A tryptophan on a β-strand lies at the heart of this binding site on the [ribosomal protein bS18]-alanine N-acetyltransferase of Bacillota. The binder is a 69-residue helical miniprotein. All structures and binding effects described here are computed estimates, untested by experiment.

Target sequence: MNRTHLEEVLALERLCFSNPWSYEAYRFELEDNQLAQYLVVLDAGRVVGYGGMWLIVDEAHITNIAIHPQYRRRGLGELLLRCLMARAYARGARRMTLEVRRSNHIAQRLYEKLGFKFVGYRKGYYSDNGEDALIMWKDNLQPAGAGHGQD

Starting binder: NLSYEEIFEILEKAAKKIEEAEGKEQALRLAAGYIVKLSSYYLDGKISKKVYEKYIHEIMDAFMHAMHI

Modelled complex:
């Protein structure tokens, strides 16, 4: 992700979230935040998804993952998260964490498939409806292509 | 060149300052700044892994909450 993607990322952010981040927030992430790593998913040069994380020594903390509604259920969420995990590992992370809505069973099943495990929740975390977040951790990030049938 | 007492005073107030931020941009700047400083002290051996993980997780909890309201 770079500055040329920001207008499309912001448009997608407004489409996907009730409480979108601002332009200045993403500009800070890209240009001034040394912790931040962000990827885009492109279809014919158009942004159809994005995701980001903060790298904190050996931990990667997912900040956002979004796929355009018309591009969902095509494996793009899994692809994006696998790319984030590989980048995190290459930069020294060995564990990754994320939050997910209690009601988002599709995303929860994806994260479980990828080796994330439930460890707790934050009550009332999402301000739009007061929904709880599930906290999930993957404790064993591995180098891309290292698995022979176990990943 | 802060003393340990000054470091812990700053860290104990960090989550509250992030929660009281005037917008998402300020919350981002505060959280990133605290994380970078705290990680530097941990890597220099000035704080234990247990203290480090405690404050990292408190800061990230406050940050993630601020970014979802």
């Amino acid at each position: 992700m770079n500055r040329t993607h920001l207008e499309e990322v912001l448009a997608l952010e407004r489409l996907c979230f009730s409480n979108p981040w601002s332009y200045e927030a993403y500009r800070f992430e890209l240009e001034d935040n040394q912790l931040a790593q962000y990827l885009v998913v492109l279809d014919a040069g158009r942004v159809v998804g994005y995701g980001g994380m903060w790298l904190i020594v050996d931990e990667a903390h997912i900040t956002n993952i979004a796929i355009h509604p018309q591009y969902r259920r095509r494996g793009l969420g899994e692809l994006l998260l696998r790319c984030l995990m590989a980048r995190a590992y290459a930069r020294g992370a060995r564990r990754m964490t994320l939050e997910v809505r209690r009601s988002n069973h599709i995303a929860q099943r994806l994260y479980e498939k990828l080796g994330f495990k439930f460890v707790g929740y934050r009550k009332g975390y999402y301000s739009d409806n007061g929904e709880d977040a599930l906290i999930m951790w993957k404790d064993n990030l591995q180098p891309a292509g290292a698995g022979h049938g176990q990943d | 060149n802060l003393s340990y007492e000054e470091i812990f005073e700053i860290l104990e107030k960090a989550a509250k300052k992030i929660e009281e931020a005037e917008g998402k941009e300020q919350a981002l700047r505060l959280a990133a700044g605290y994380i970078v400083k705290l990680s530097s002290y941990y890597l220099d051996g000035k704080i234990s892994k247990k203290v480090y993980e405690k404050y990292i997780h408190e800061i990230m909890d406050a940050f993630m909450h601020a970014m979802h309201i």

Binder helices 2 and 3 meet over that tryptophan, the target's Trp54. Each candidate modifies the current lead, initially the starting binder. Mutated residues always belong to the binder, and the partners they touch to the target.

## Candidate 1

Val36Gln/Met67Phe changes a helix 2 valine resting on Gln34 and Leu35 and a helix 3 methionine resting on Trp21. With these mutations, the complex is predicted to be less stable. Gln36 retains only Leu35, and Phe67 trades packing for a backbone hydrogen bond to Trp21. Either loss of packing could be responsible.

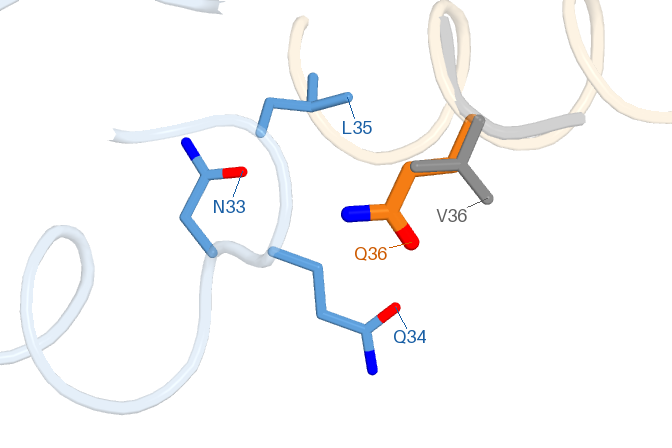
Val36Gln near target Gln34 and Leu35, with the old side chain gray, the new orange and target residues blue. Here and below, any dashes link polar atoms that lie close in one sampled model; the discussion ignores those that don't recur across predictions.

## Candidate 2

Ile35Met/Met64Phe alters residues touching Leu35 and Ile56, and Thr63 and Tyr125, respectively. Predicted affinity goes down. Met35 keeps both partners, while Phe64 reaches Glu99 but loses a backbone hydrogen bond to Tyr125, which may outweigh the added contact.

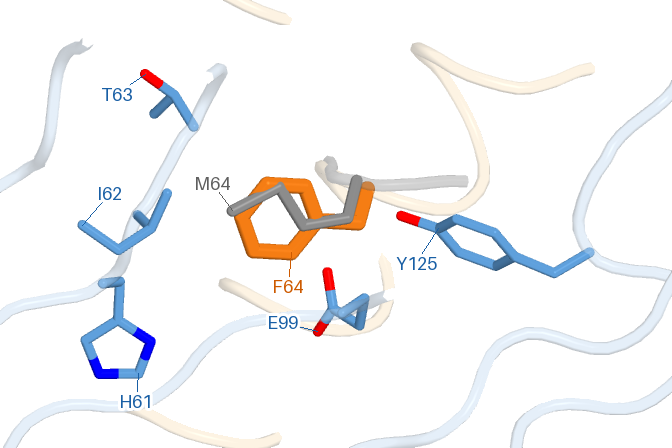
Met64Phe near target Thr63, Glu99 and Tyr125.

## Candidate 3

Ile35Val/Ile56Trp/Met67Leu/His68Ile replaces two isoleucines lying against the target's Ile56, the methionine on Trp21 and a histidine bonded to Tyr125. The expected consequence is greatly weakened binding. No reliable bound arrangement emerges, so contacts cannot explain the loss.

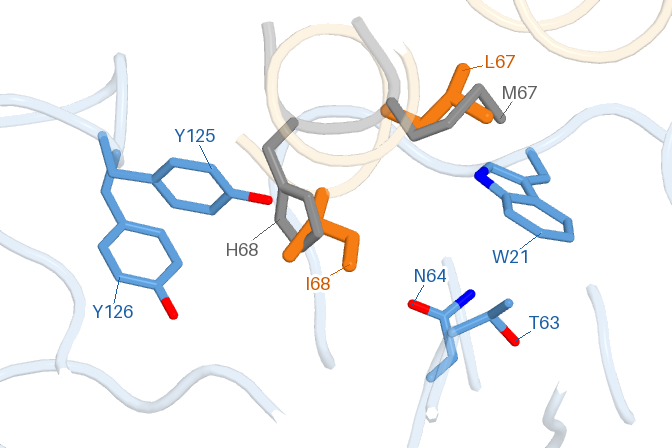
His68Ile and Met67Leu near target Trp21, Tyr125 and Tyr126.

## Candidate 4

Leu28Trp/Arg29Ile changes helix 2, where the leucine nestles among Trp21, Ala25, Phe28, Glu29 and Trp54 and the arginine pairs with Glu24. The modeled complex becomes far less stable. Trp28 adds a hydrogen bond to Glu29, but Ile29 cannot form the salt bridge, and binder Glu25 loses its packing. Crowding and lost charge pairing are both plausible causes.

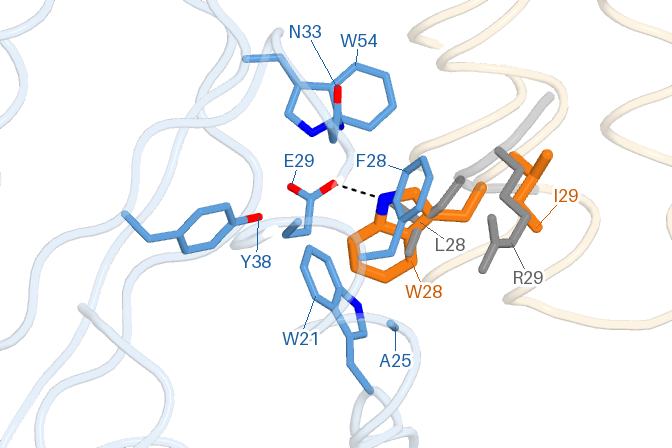
Leu28Trp/Arg29Ile near target Trp21, Phe28, Glu29 and Trp54.

## Candidate 5

Ala32Gly removes a methyl group seated on Phe28 and Trp54. Predicted affinity falls. Glycine only grazes Leu35 and Trp54, probably leaving a gap, and its flexibility may also loosen helix 2.

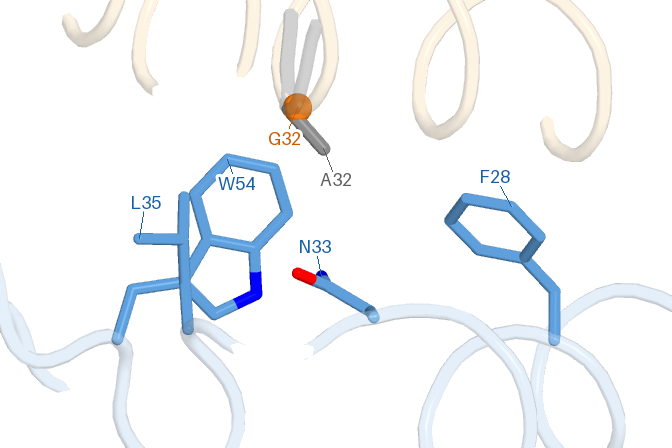
Ala32Gly near target Phe28, Leu35 and Trp54.

## Candidate 6

Glu25Lys/Tyr52Ile replaces a helix 2 glutamate hydrogen-bonded to Ser22 and a helix 3 tyrosine lying on Val57. The computed result is much weaker binding. Lys25 touches only Glu24, Ile52 scarcely reaches Val57, and binder Arg29 loses its salt bridge. Damage at two separate patches may add up.

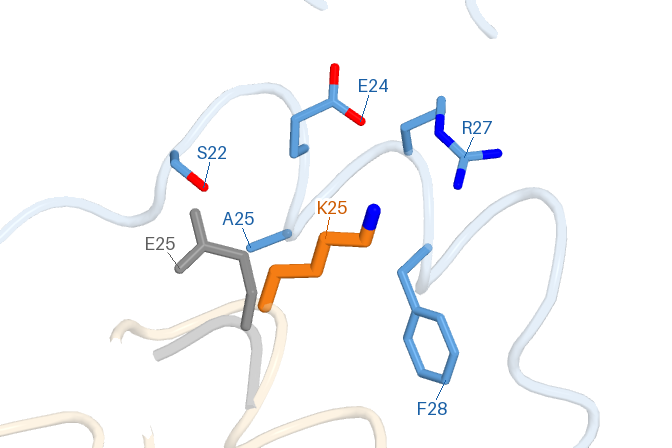
Glu25Lys near target Ser22, Glu24 and Ala25.

## Candidate 7

Lys24Leu/Leu28Val/Phe63Trp/Met64Glu changes a lysine bonded to the Asn19 backbone, two residues touching Trp21 and Trp54, and the methionine on Thr63 and Tyr125. If the binder acquires all four, the complex is expected to be far less stable. Its geometry is too uncertain to supply an explanation, though burying a glutamate in place of methionine could be costly.

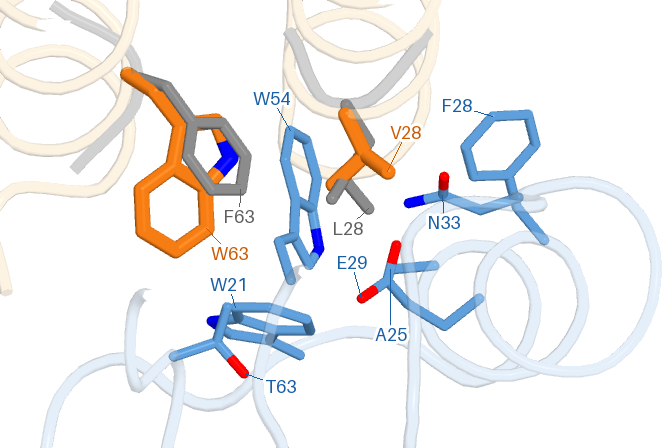
Leu28Val and Phe63Trp laid onto the earlier design's pose, near target Trp21, Phe28 and Trp54.

## Candidate 8

Ile56Arg puts a positive charge on helix 3, where isoleucine touches the target's own Ile56. Predicted affinity goes up, and this becomes the current lead. Arg56 forms a salt bridge with Glu59 and lies against His61 and Trp137, while binder Glu53 no longer sits close to Glu59. Better charge matching probably outweighs the proximity of target Arg95 and the loss of two links, binder Arg29 to Glu24 and binder His57 to Glu59.

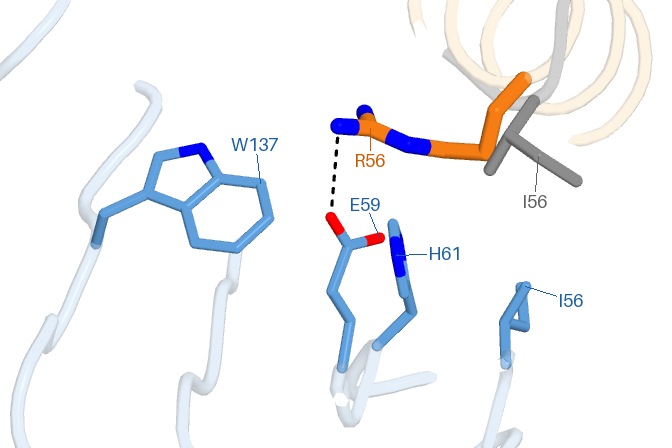
Ile56Arg near target Glu59, His61 and Trp137.

## Candidate 9

Ala32Phe/His68Val enlarges the alanine on Phe28 and Trp54 and replaces the histidine bonded to Tyr125. The predicted consequence is weakened binding. Phe32 adds Asn33 and Leu35, but binder Val36 loses its contacts, and Val68 lacks the hydrogen bond. The ring may wedge helix 2 outward, although either mutation could be responsible.

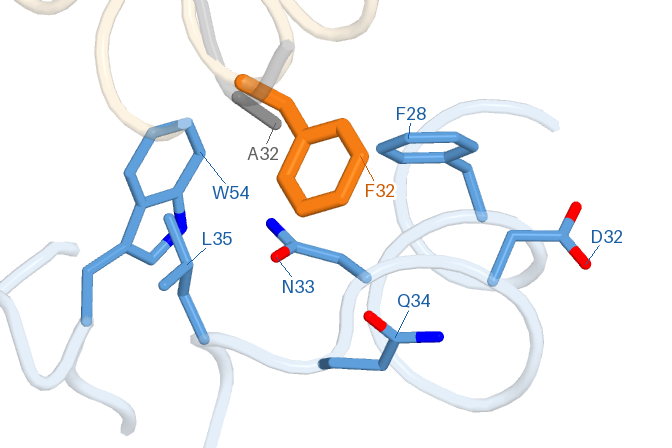
Ala32Phe near target Phe28, Asn33, Leu35 and Trp54.

## Candidate 10

Asp61Ala/Ile69Ala trims a helix 3 aspartate paired with Arg122 and the terminal isoleucine, whose backbone bonds to Asn19. The modeled complex becomes more stable, and both mutations are carried forward. Ala61 rests on Arg122, Ala69 keeps the backbone bond, and binder Lys24 exchanges hydrogen bonds for packing along Asn19, Pro20 and Trp21. With a salt bridge lost, the contacts do not readily explain the gain.

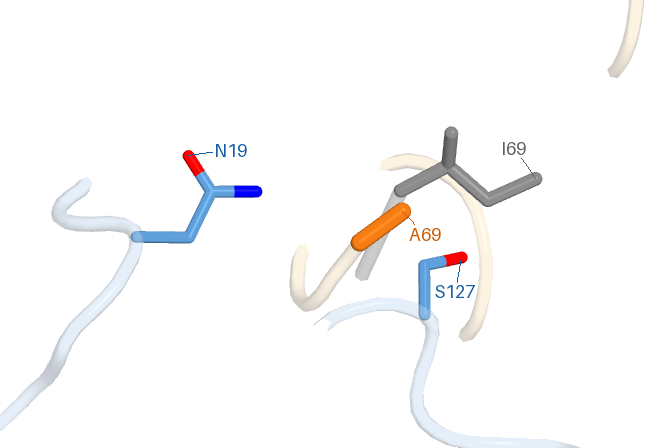
Ile69Ala near target Asn19 and Ser127.

## Candidate 11

Arg56Gln/His57Gln/Met67Val/Ala69Tyr changes residues engaging Glu59, Arg122, Trp21 and Asn19, respectively. Predicted affinity drops sharply. Gln56 hydrogen-bonds to Glu59 and His61, Gln57 has no lasting partner, Val67 stays on Trp21, and Tyr69 moves to Tyr126 and Ser127. Losing the salt bridge and the hold on Arg122 probably contributes.

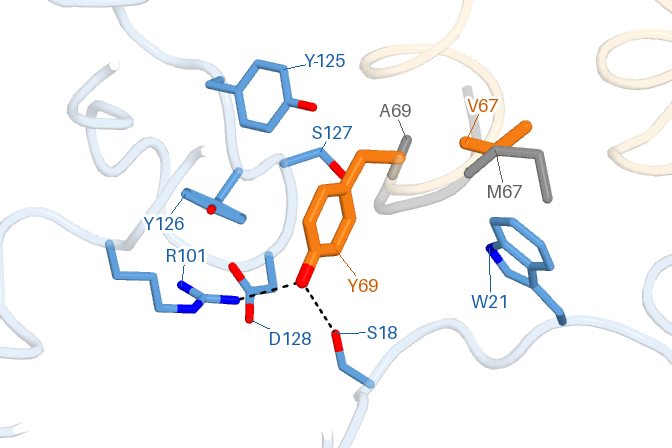
Ala69Tyr and Met67Val near target Trp21, Tyr126 and Ser127.

## Candidate 12

Phe8Ile/Ser39Asn/Tyr52Phe/His57Asp spans all three helices. Phe8 lies outside the interface, Ser39 brushes target Ile56 and Val57, Tyr52 bonds to Glu59, and His57 bonds to Arg122. The computed consequence is strengthened binding, and all four enter the current lead. Ile8 stays out of contact, Asn39 settles on Val57, Phe52 covers target Ile56 and Val57, and Asp57 forms a salt bridge with Arg122. Closer packing and charge pairing may both help, but no mutation is tested alone.

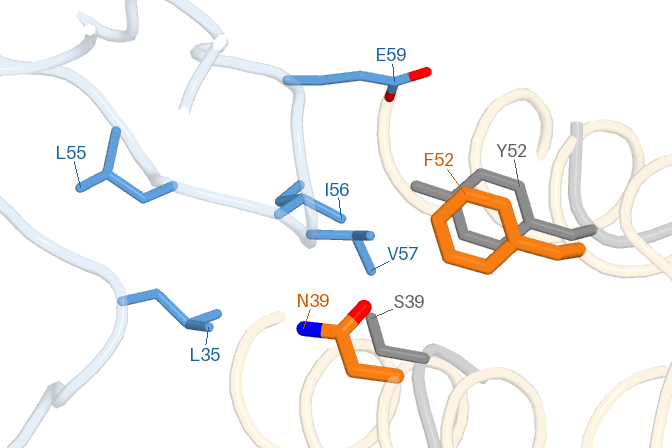
Tyr52Phe and Ser39Asn near target Ile56, Val57 and Glu59.

## Candidate 13

Asn39Phe replaces the helix 2 amide beside Val57 with an aromatic ring. The complex is predicted to be far less stable. Phe39 still touches Val57, and the contacts give no clear cause. The position may have little room for bulk.

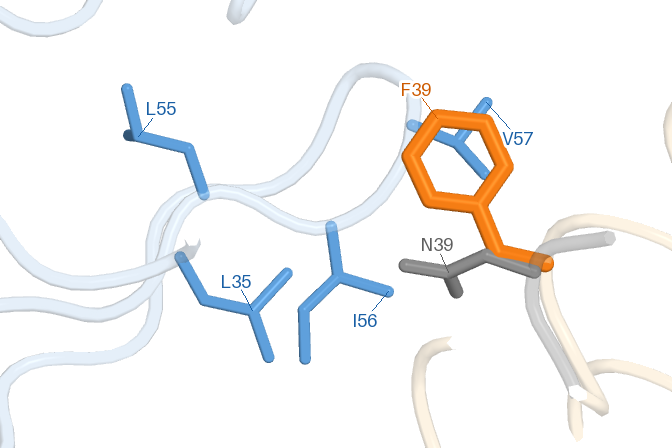
Asn39Phe near target Leu35, Ile56 and Val57.

## Candidate 14

Lys24Leu/Phe63Ser replaces the lysine along Asn19, Pro20 and Trp21 and the phenylalanine on Trp54 and Thr63. Predicted affinity stays about the same, and neither mutation is kept. Leu24 meets Trp21 and Ala25, while Ser63 hardly reaches Trp54. Either the ring is dispensable or new contacts offset its loss.

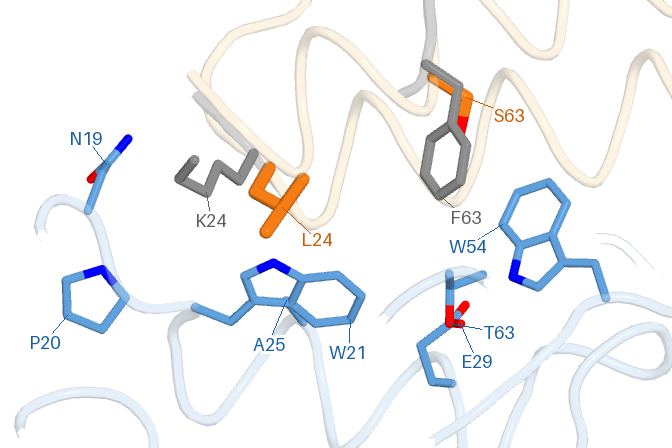
Lys24Leu/Phe63Ser near target Trp21, Ala25 and Trp54.

## Candidate 15

Arg29Val/Asn39Val/Asp57Met/Met67Trp alters partners of Glu24, Val57, Arg122 and Trp21, respectively. The expected result is much weaker binding. Val39 and Trp67 maintain their packing, but Val29 touches only Phe28 and Met57 disengages. Removing two salt bridges is a likely cost.

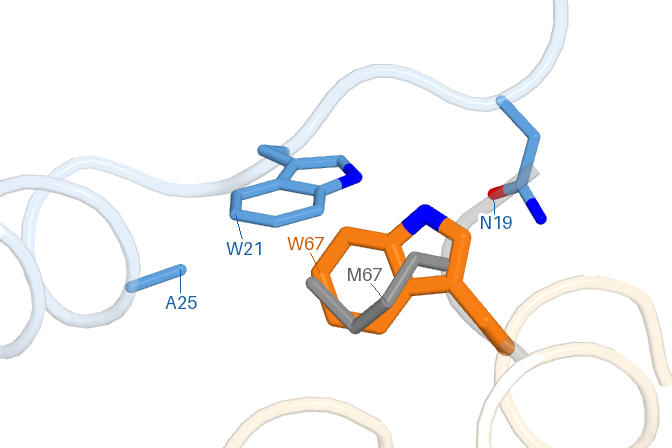
Met67Trp near target Asn19, Trp21 and Ala25.

## Candidate 16

Ala32Pro/Asn39Met changes the alanine on Phe28 and Trp54 and the asparagine on Val57. With this pair, the modeled complex is less stable. Pro32 swaps Phe28 for Asn33, and Met39 spreads over target Leu35, Ile56 and Val57. Proline, lacking a backbone amide hydrogen, may distort helix 2, and methionine's size may also count.

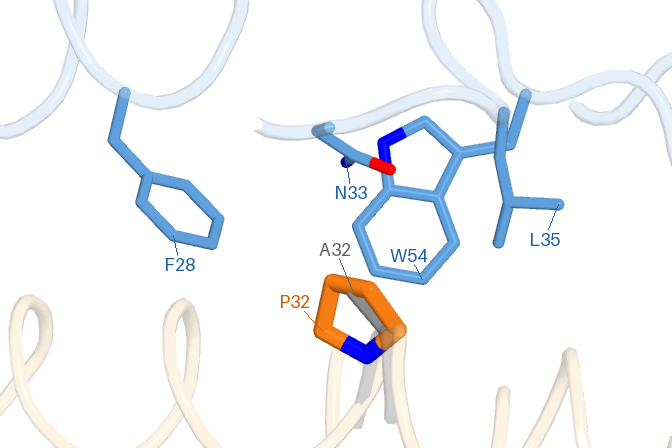
Ala32Pro near target Phe28, Asn33 and Trp54.

## Candidate 17

Leu28Phe/Asn39Tyr/Phe52Ser/Phe63Leu changes two residues on Trp54 (28 and 63) and two on Val57 (39 and 52). Predicted affinity falls steeply. Tyr39 and Leu63 keep those partners, but the binder's new Phe28 exchanges Trp54 for Trp21, and Ser52 loses contact. Thinner hydrophobic packing and another ring at position 39 may both contribute.

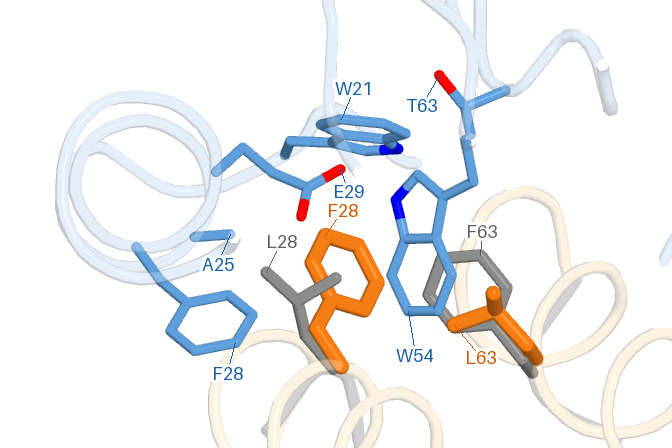
Leu28Phe and Phe63Leu near target Trp21, Phe28 and Trp54.

## Candidate 18

Ile10Phe alters a helix 1 residue with no persistent target partner. The predicted consequence is roughly preserved binding, and the current lead stands. Phe10 also stays clear of the target, presumably the reason it matters little.

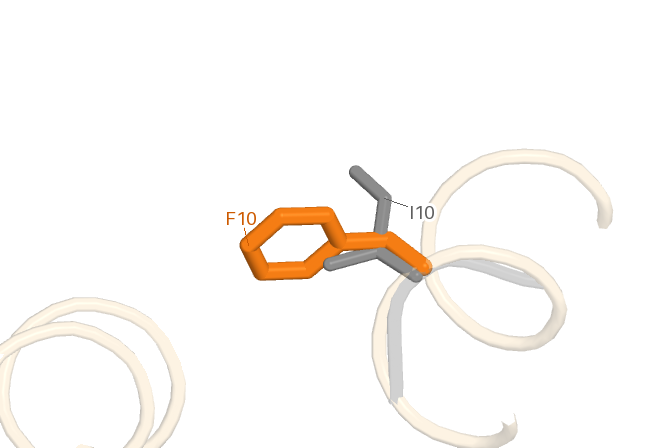
Ile10Phe, with no target residue near enough to draw.

## Candidate 19

Ala31Leu enlarges a helix 2 residue set against Trp54. Assuming the binder acquires it, the complex is expected to be far less stable. Leu31 still touches Trp54, but binder Ile35, Met60 and Phe63 all lose that contact. The longer side chain seems to prop its neighbors away from the ring.

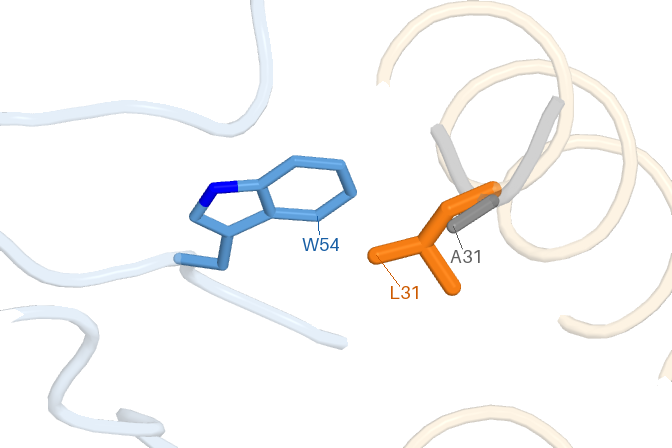
Ala31Leu beside target Trp54.

## What the predictions favor

Candidate 12 is the best design overall, with far stronger predicted binding than the start. It carries Phe8Ile/Ser39Asn/Tyr52Phe/Ile56Arg/His57Asp/Asp61Ala/Ile69Ala.

Final binder: NLSYEEIIEILEKAAKKIEEAEGKEQALRLAAGYIVKLNSYYLDGKISKKVFEKYRDEIMAAFMHAMHA

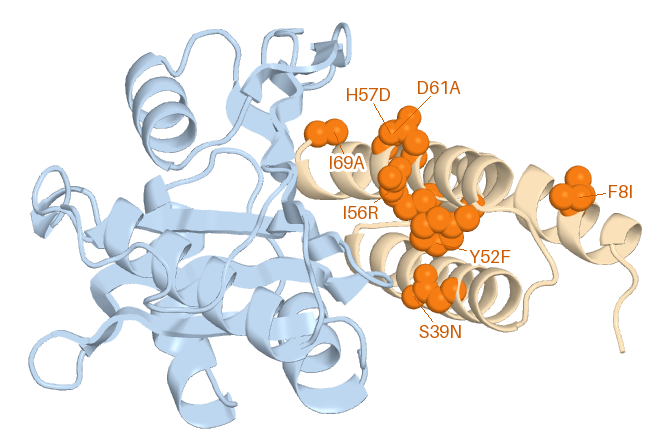
The final complex, with the target pale blue, the binder pale orange and side chains that differ from the start as orange spheres.

The predictions favor a close hydrophobic fit around target Trp54, with alanines at binder positions 31 and 32 surrounded by Leu28, Ile35 and Met60. Beside target Val57, they prefer an aromatic residue at 52 and a compact polar one at 39. Complementary charges flank this core: binder Arg56 pairs with Glu59, the only improvement traced to one mutation, while Asp57 pairs with Arg122 and Arg29 with Glu24. Binder Met64, Met67 and His68 contact the target's loops and seem worth retaining, though they change only alongside other mutations.

The clearest things to avoid are bulk at 31 or 39 and glycine at 32. Combined mutations also argue against proline or phenylalanine at 32 and against removing these charge pairs. Position 10 appears tolerant, as do 24 and 63 when changed together to leucine and serine.